# A minibinder for a Pseudoalteromonas beta-ketoacyl synthase domain protein

The target was a beta-ketoacyl synthase N-terminal domain-containing protein from Pseudoalteromonas, possibly represented here by just one domain. Its site was a largely hydrophobic helical surface bordered by loops carrying aromatic and charged side chains.

Target sequence: MTLNVLNYAIVDEPRDKTNKQLRQELKHDFAINGRRLDNFTLTAMKAVAKIAPSLNSENRYALFSAAQYFSLELLQSLLLDLAQNTPLKPLDFVATVGNAANYYLAKQFNLAATNLFLGCTDNKLSKTLLVAELDLSEQNSDAAIIVIWQESEKTRRCYALLVELAPQQATDVNANELIAQLDAGAKTPFVVN

Starting binder, 88 residues: MLELQKDANNLEVVSSSKRPAEYKGKESRLLELTLRNKKTGKEYRLIADFIVGEGVITRLKNSKGEILESYFVPESMLESKVIEEILR

Structure prediction before any mutation:
């Protein structure tokens, strides 16, 4: 079983880009209201917004996503509050839960089928691709969006891929090389396994 | 997890703590937060175990002890001021 990548986008943001700047870009370029969302979520919003014109309103879309880390800024704020015995607001806690981004993405783009965040220490795409392939093969959705955060100390990068089950059996890209091929500008459609 | 987002306004803090601990022989600090949904009575625990020289392991658990999410964040990705306060 393989996946056909129909479209993708890459967003690469400096980690010091302000929340206000990113919200303003989303509003200006995509008419998306990013109020109260952190930069981890907003970066994914921007990536999915770039492929949103490829979505078909008749389709049910799943969302699968993975990151090595969830929102580090919010996590560190929470850790600091806990360490200092500062009173915590439950709403701030909710914003630090790893699948908060998935909730807001699904709401914004009407991704109403399977919704899964793969929070793990080993953010390998093969696991995310496998889970998406299995879910699609069970006909729980017509297609899926795959969101991958790859973050460093200096940048926050997010990939958004629109995928369906491959109608063809030949593999164009191995899962282990997918990110490198996306970075190199791979032309859609292509098959990954 | 979707229920957690939808009912955020019904959440209240039950407890929070920081204590010295050990993780597989290494010095650590265990930070815990317990929340309860006032409407449903469901509880959630966030457990963050900062391990000196390694980083922080987070676990989000429901009331049955099932892990809903778990992450490891290396110490190099954390700001020094945050590490200092955790260790204080």
């Amino acid at each position: 079983m393989t996946l056909n990548v129909l479209n993708y986008a890459i967003v690469d943001e400096p980690r010091d880009k302000t929340n206000k700047q990113l919200r303003q870009e989303l509003k200006h370029d995509f008419a998306i209201n990013g109020r109260r969302l952190d930069n981890f979520t907003l970066t994914a919003m921007k990536a999915v917004a770039k492929i949103a014109p490829s979505l078909n309103s008749e389709n049910r879309y799943a969302l699968f996503s993975a990151a090595q880390y969830f929102s580090l800024e919010l996590l560190q704020s929470l850790l600091l509050d806990l360490a200092q015995n500062t009173p915590l607001k439950p709403l701030d806690f909710v914003a630090t839960v790893g699948n908060a981004a998935n909730y807001y993405l699904a709401k914004q783009f009407n991704l109403a089928a399977t919704n899964l965040f793969l929070g793990c220490t080993d953010n390998k795409l093969s696991k995310t691709l496998l889970v998406a392939e299995l879910d699609l093969s069970e006909q729980n959705s017509d297609a899926a969006i795959i969101v991958i955060w790859q973050e460093s100390e200096k940048t926050r990068r997010c990939y958004a891929l629109l995928v369906e089950l491959a109608p063809q059996q030949a593999t164009d890209v191995n899962a282990n090389e997918l990110i490198a091929q996306l970075d190199a500008g791979a032309k859609t459609p292509f098959v990954v396994n | 997890m979707l229920e957690l987002q939808k009912d955020a306004n019904n959440l209240e803090v039950v407890s929070s703590s920081k204590r010295p601990a050990e993780y597989k022989g290494k010095e650590s600090r265990l930070l815990e937060l317990t929340l309860r949904n006032k409407k449903t009575g469901k509880e959630y625990r966030l457990i963050a175990d900062f391990i000196v020289g390694e980083g922080v392991i987070t676990r989000l658990k429901n009331s049955k002890g099932e892990i809903l999410e778990s992450y490891f964040v290396p110490e190099s990705m954390l700001e020094s001021k945050v590490i200092e306060e955790i260790l204080r």

The binder's strands lay across target residues including Phe70, Leu75, Leu82 and Phe93. Its first helix sat near target Val94, and its second near Gln76 and Leu80. All structures and binding outcomes described here were computed predictions, not experimental results. Each design was made from, and compared with, the reference: the best design up to that point.

## Design 1: leucine 31 to arginine, serine 76 to asparagine, valine 82 to leucine

In the starting binder, Leu31 rested on target Leu82 and Ala83, Ser76 grazed target Glu153, and Val82 met target Gln76. The design ranked far lower and was dropped. It could not be placed reliably on the target. A charge in the hydrophobic contact at position 31 was a plausible cause, but no replacement was tested alone.

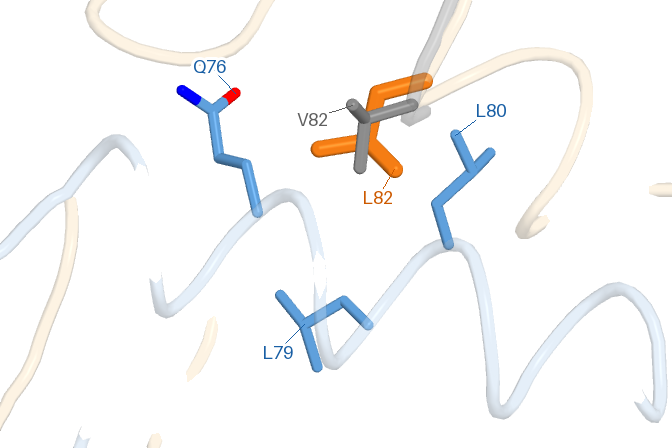
Valine 82 to leucine, overlaid on the reference pose, with the old side chain gray, the new one orange, and target Gln76, Leu79 and Leu80 blue. Each close-up shows one of several predicted models, with close polar atoms joined by dashes; the text goes by what most predictions agree on, which may be fewer bonds.

## Design 2: threonine 58 to phenylalanine

Thr58, on the binder's fourth strand, touched target Leu75. This design was predicted to bind better and became the reference. Phe58 kept the same partner, while binder Leu2 lost target Tyr103. The larger, nonpolar ring probably covered the target leucine more fully than threonine had.

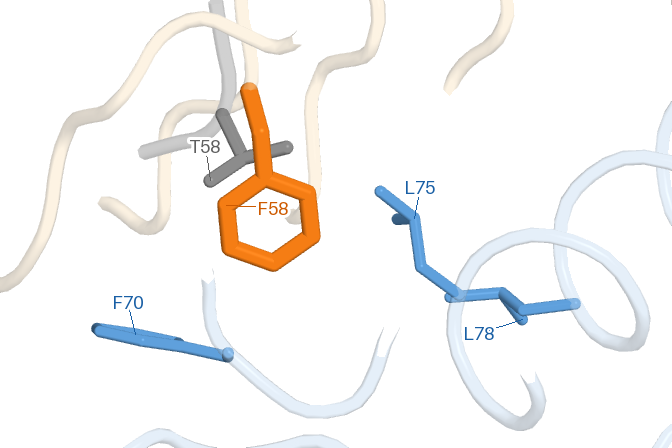
Threonine 58 to phenylalanine, with target Phe70, Leu75 and Leu78.

## Design 3: lysine 18 to glutamine, serine 63 to aspartate, valine 82 to tyrosine

Binder Lys18 touched target Ala83, loop residue Ser63 had no lasting partner, and Val82 met target Gln76 and Leu79. The design ranked higher, and all three replacements were carried forward. Gln18 stayed on target Ala83, Asp63 remained unengaged, and Tyr82 lay against target Gln76 and Leu80. Tyrosine's broad ring may have suited this partly polar helix face, although its contribution could not be separated.

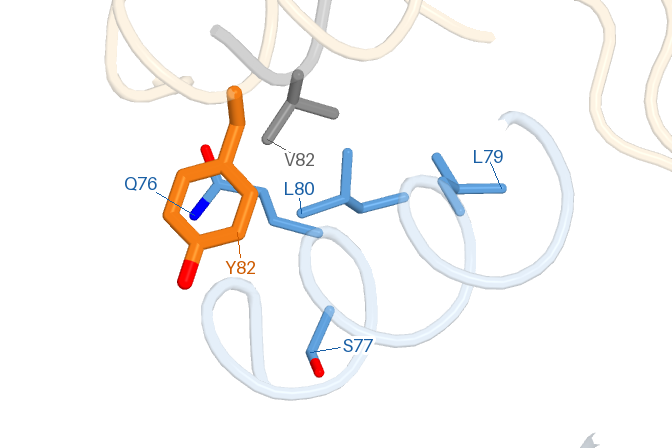
Valine 82 to tyrosine, with target Gln76, Ser77, Leu79 and Leu80.

## Design 4: tyrosine 71 to phenylalanine

Tyr71, on the binder's fifth strand, contacted target Tyr69, Phe70 and Cys120. The ranking was essentially unchanged, so the reference stood. Phe71 retained those partners and added target Leu75, suggesting that the hydroxyl mattered little in this setting.

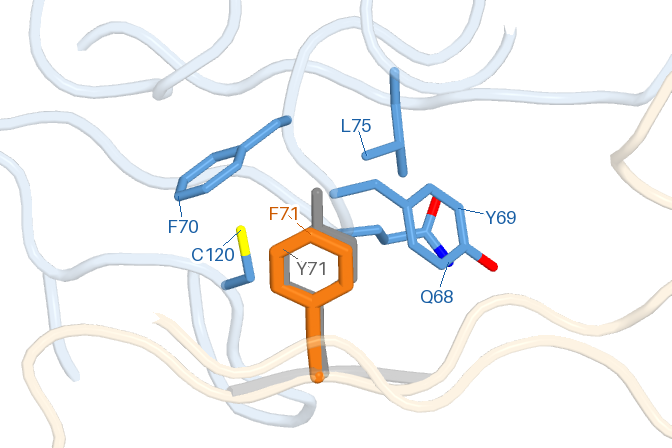
Tyrosine 71 to phenylalanine, with target Tyr69, Phe70, Leu75 and Cys120.

## Design 5: glutamine 5 to glutamate, alanine 8 to valine, tyrosine 82 to asparagine

In the binder's first helix, Gln5 hydrogen-bonded to target Asn99 and the Val94 backbone, and Ala8 also touched Val94. Binder Tyr82 covered target Gln76 and Leu80. Predicted binding was far worse, and the design was set aside. No dependable bound structure emerged. The new charge, crowding at position 8 or the missing ring could each have contributed.

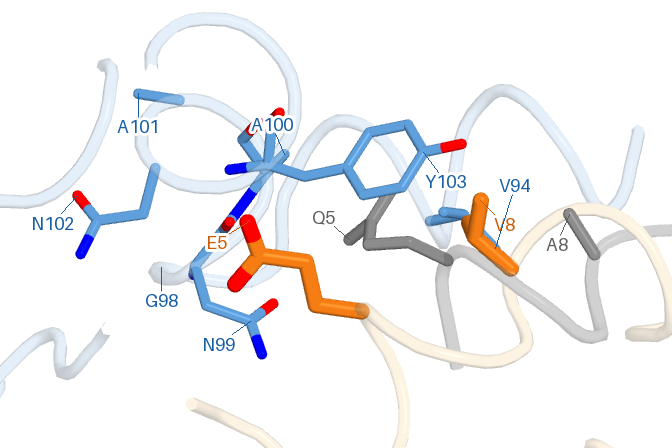
Glutamine 5 to glutamate and alanine 8 to valine, overlaid on the reference pose, with target Val94, Asn99, Ala100 and Tyr103.

## Design 6: leucine 33 to alanine, serine 76 to threonine

Leu33, on the binder's second strand, contacted target Leu82, Leu88 and Phe93, while loop residue Ser76 only brushed target Glu153. The pair ranked higher and became the reference. Ala33 gave up most of leucine's contact, but binder Leu11 now reached target Phe93, and Thr76 hydrogen-bonded to target Glu153. The gain may have come from that bond or from the sheet settling around a smaller side chain.

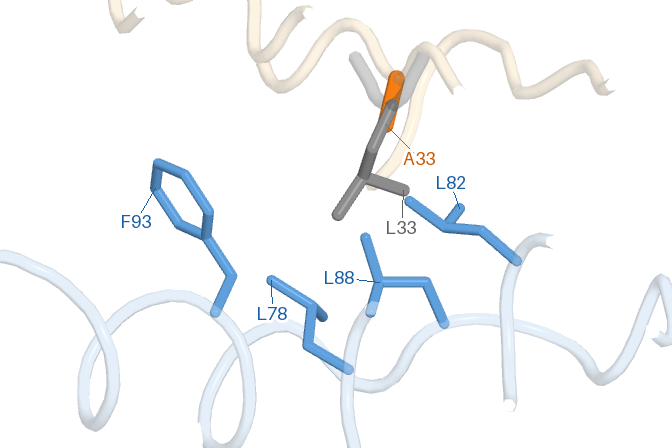
Leucine 33 to alanine, with target Leu78, Leu82, Leu88 and Phe93.

## Design 7: tyrosine 71 to phenylalanine

Binder Tyr71 now lay against target Phe70, Leu75 and Cys120. In this background, phenylalanine was predicted to bind more weakly and was not kept. Phe71 had the same partners, so the contacts did not explain the decline.

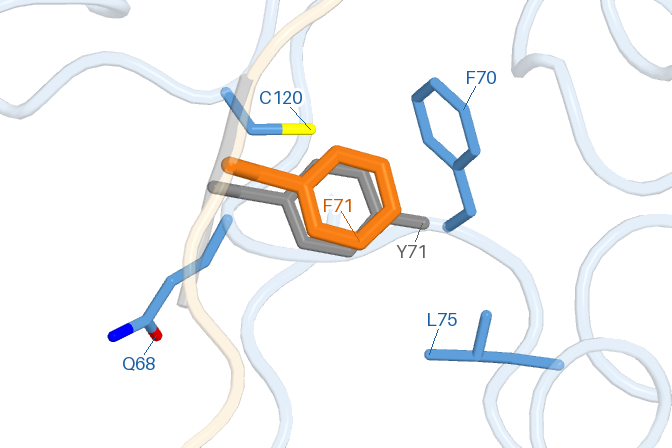
Tyrosine 71 to phenylalanine, with target Gln68, Phe70, Leu75 and Cys120.

## Design 8: leucine 2 to valine, tyrosine 71 to phenylalanine, threonine 76 to serine

Binder Leu2 touched target Asn115, Tyr71 met target Phe70, Leu75 and Cys120, and Thr76 bonded to target Glu153. The combination was predicted to bind more tightly and became the reference.

Val2 made little contact, Phe71 added target Tyr69, and Ser76 preserved the hydrogen bond. Binder Glu69 gained a hydrogen bond to the target's Cys120 backbone, and Ala48 reached target Leu79. Since Phe71 alone had been neutral or harmful, the benefit probably depended on its companions or on their combined effect on the fit.

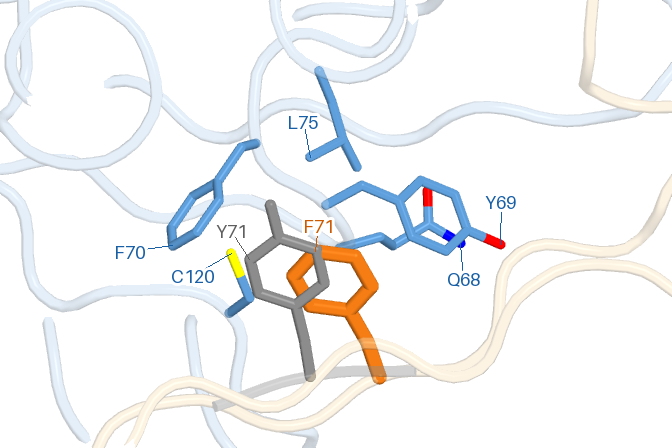
Tyrosine 71 to phenylalanine, with target Gln68, Tyr69, Phe70, Leu75 and Cys120.

## Design 9: glutamine 5 to threonine

Binder Gln5 rested against target Gly98 and Asn99. The design ranked about level with the reference and was not adopted. Thr5 merely skimmed target Val94 and Gly98, implying that glutamine's contacts contributed little at this stage.

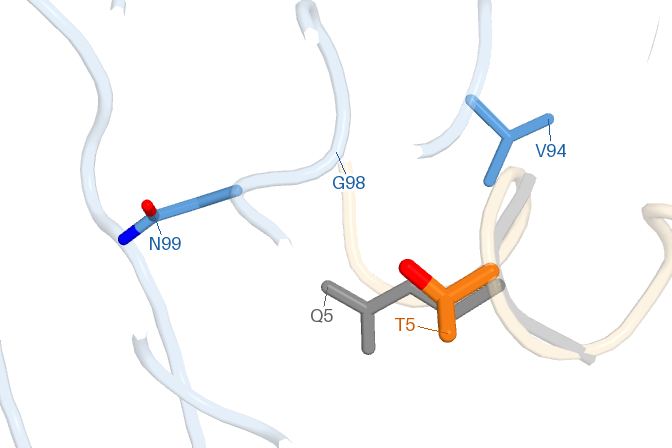
Glutamine 5 to threonine, with target Val94, Gly98 and Asn99.

## Design 10: phenylalanine 71 to glutamine

Binder Phe71 sat among target Tyr69, Phe70, Leu75 and Cys120. The replacement ranked lower, so phenylalanine stayed. Gln71 contacted only target Phe70, hydrogen-bonding to its backbone, and binder Glu69 lost its bond to target Cys120. The new polar interaction apparently could not make up for an aromatic ring in this hydrophobic cluster.

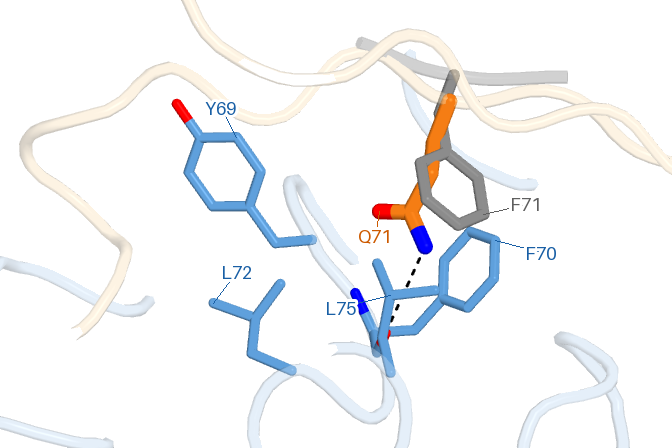
Phenylalanine 71 to glutamine, with the reference overlaid on the new pose near target Tyr69, Phe70, Leu72 and Leu75.

## Design 11: asparagine 9 to histidine, phenylalanine 71 to histidine

Asn9, in the binder's first helix, scarcely reached target Leu91, while Phe71 occupied the cluster around target Phe70. This design was predicted to bind far worse and was discarded. His9 had no stable partner, His71 retained only target Phe70, and binder Glu69 again lost its hydrogen bond. Histidine was probably too small and polar for the cluster, though an effect from position 9 could not be excluded.

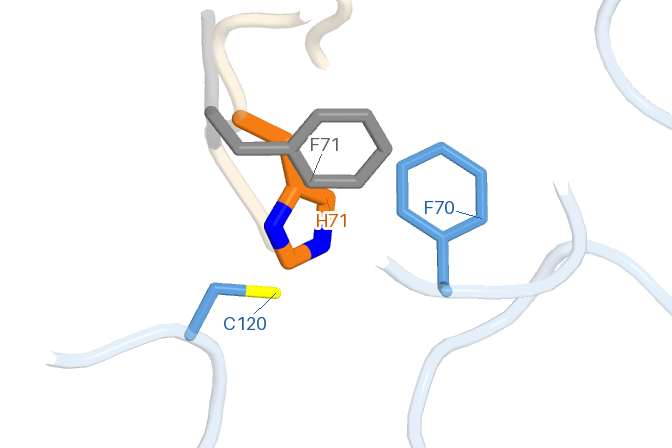
Phenylalanine 71 to histidine, with the reference overlaid on the new pose near target Phe70 and Cys120.

## Design 12: methionine 1 to isoleucine, leucine 4 to phenylalanine, tyrosine 82 to threonine

Binder Met1 touched target Phe70 and Val97, Leu4 met target Phe93, and Tyr82 spanned target Gln76, Ser77 and Leu80. The design ranked far lower, leaving the reference in place. Ile1 largely withdrew, Phe4 added target Val97, and Thr82 hydrogen-bonded to target Gln76 but lost Ser77. Reduced coverage at positions 1 and 82, or extra bulk at 4, may have disturbed the fit.

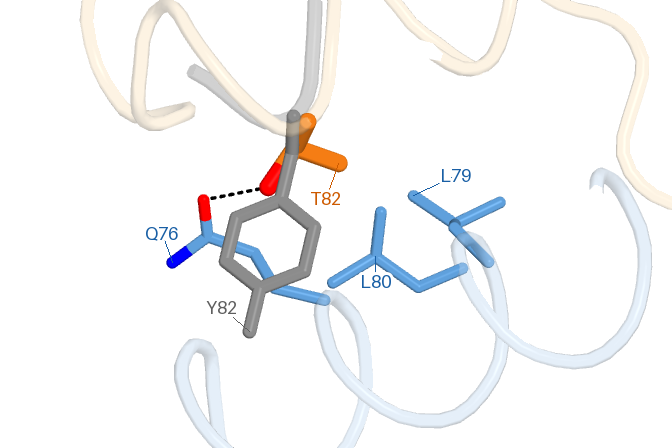
Tyrosine 82 to threonine, with the reference overlaid on the new pose near target Gln76, Leu79 and Leu80.

## Design 13: leucine 35 to glutamine

Leu35, on the binder's second strand, nestled against target Pro90 and Phe93. This single replacement was predicted to bind far more weakly and was rejected. Gln35 kept target Phe93 and hydrogen-bonded to the Leu88 backbone, but left Pro90. Binder Val13 also lost target Leu88 and Pro90. The amide likely disrupted a hydrophobic patch at a cost its hydrogen bond could not repay.

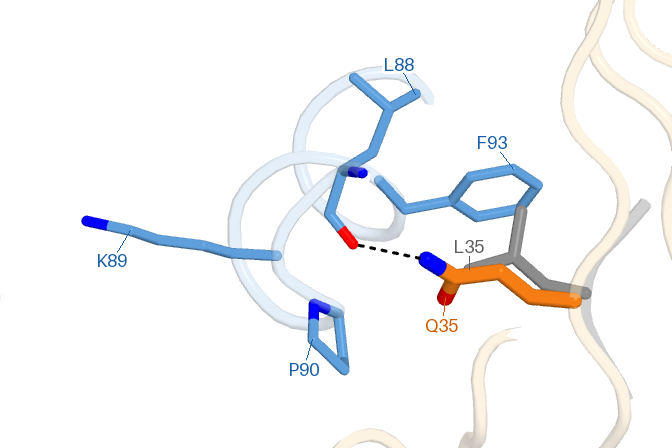
Leucine 35 to glutamine, with the reference overlaid on the new pose near target Leu88, Pro90 and Phe93.

## Design 14: glutamate 69 to leucine

Glu69, on the binder's fifth strand, touched target Phe70 and Gly119 and bonded to the Cys120 backbone. Leucine ranked far lower, and glutamate was retained. Leu69 contacted target Phe70 and Val97, but its side chain could not form the hydrogen bond. This stretch of target backbone appeared to favor a polar partner over more hydrophobic surface.

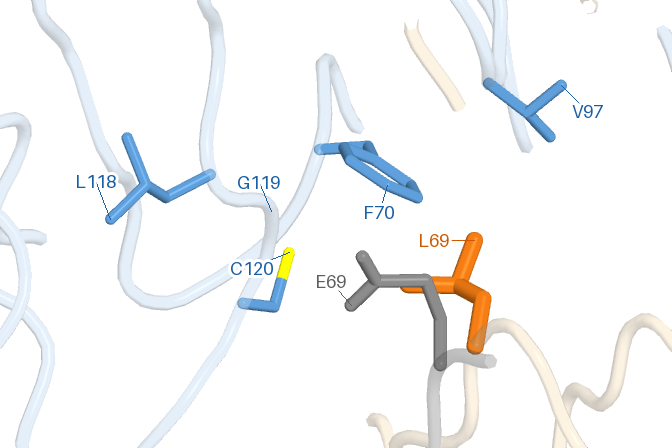
Glutamate 69 to leucine, with target Phe70, Val97, Gly119 and Cys120.

## Design 15: tyrosine 82 to histidine, isoleucine 86 to tyrosine

In the binder's second helix, Tyr82 covered target Gln76, Ser77 and Leu80, and Ile86 met target Leu79, Leu80 and Ala83. The pair was predicted to bind far worse and was not kept. His82 only grazed target Leu80, while Tyr86 lost target Leu79 and hydrogen-bonded to Gln84. Either replacement could have loosened the packing between binder and target helices.

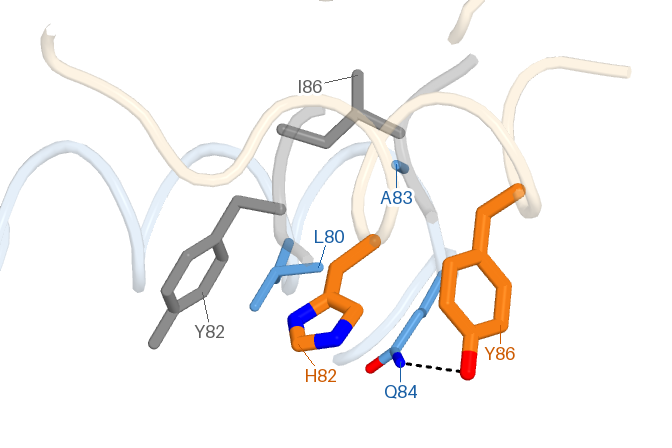
Isoleucine 86 to tyrosine and tyrosine 82 to histidine, with the reference overlaid on the new pose near target Leu80, Ala83 and Gln84.

## The resulting binder

Design 8 was the best overall, ranking far higher than the start, with a confidently predicted interface. It differed from the starting binder by Val2, Gln18, Ala33, Phe58, Asp63, Phe71 and Tyr82.

Final sequence: MVELQKDANNLEVVSSSQRPAEYKGKESRLLEATLRNKKTGKEYRLIADFIVGEGVIFRLKNDKGEILESFFVPESMLESKYIEEILR

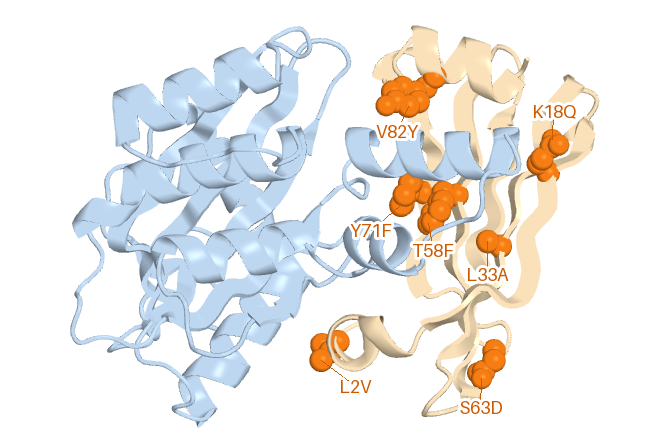
The final complex, with the target pale blue, the binder pale orange and side chains that differ from the start as orange spheres.

## What the predictions favored

The predictions favored a hydrophobic sheet on the binder: Val13 and Leu35 against the target's Leu88, Pro90 and Phe93 patch, Leu31 against target Leu79 and Leu82, and aromatic rings at 58 and 71 around target Phe70 and Leu75. Position 71 accepted tyrosine or phenylalanine, depending on context. Along the target helix from Gln76 to Ala83, binder Tyr82 and Ile86 were preferred, although neither was varied alone.

Polar groups belonged at the edges, with binder Glu69 accepting a hydrogen bond from the target's Cys120 backbone and a small hydroxyl side chain at binder position 76 facing target Glu153. Binder positions 5 and 33 tolerated smaller residues.

The predictions argued against glutamine at binder position 35 or 71, leucine at 69 and, less certainly, histidine at 71 or a charge at 31. A new hydrogen bond did not rescue a design that put a polar side chain into one of the hydrophobic patches.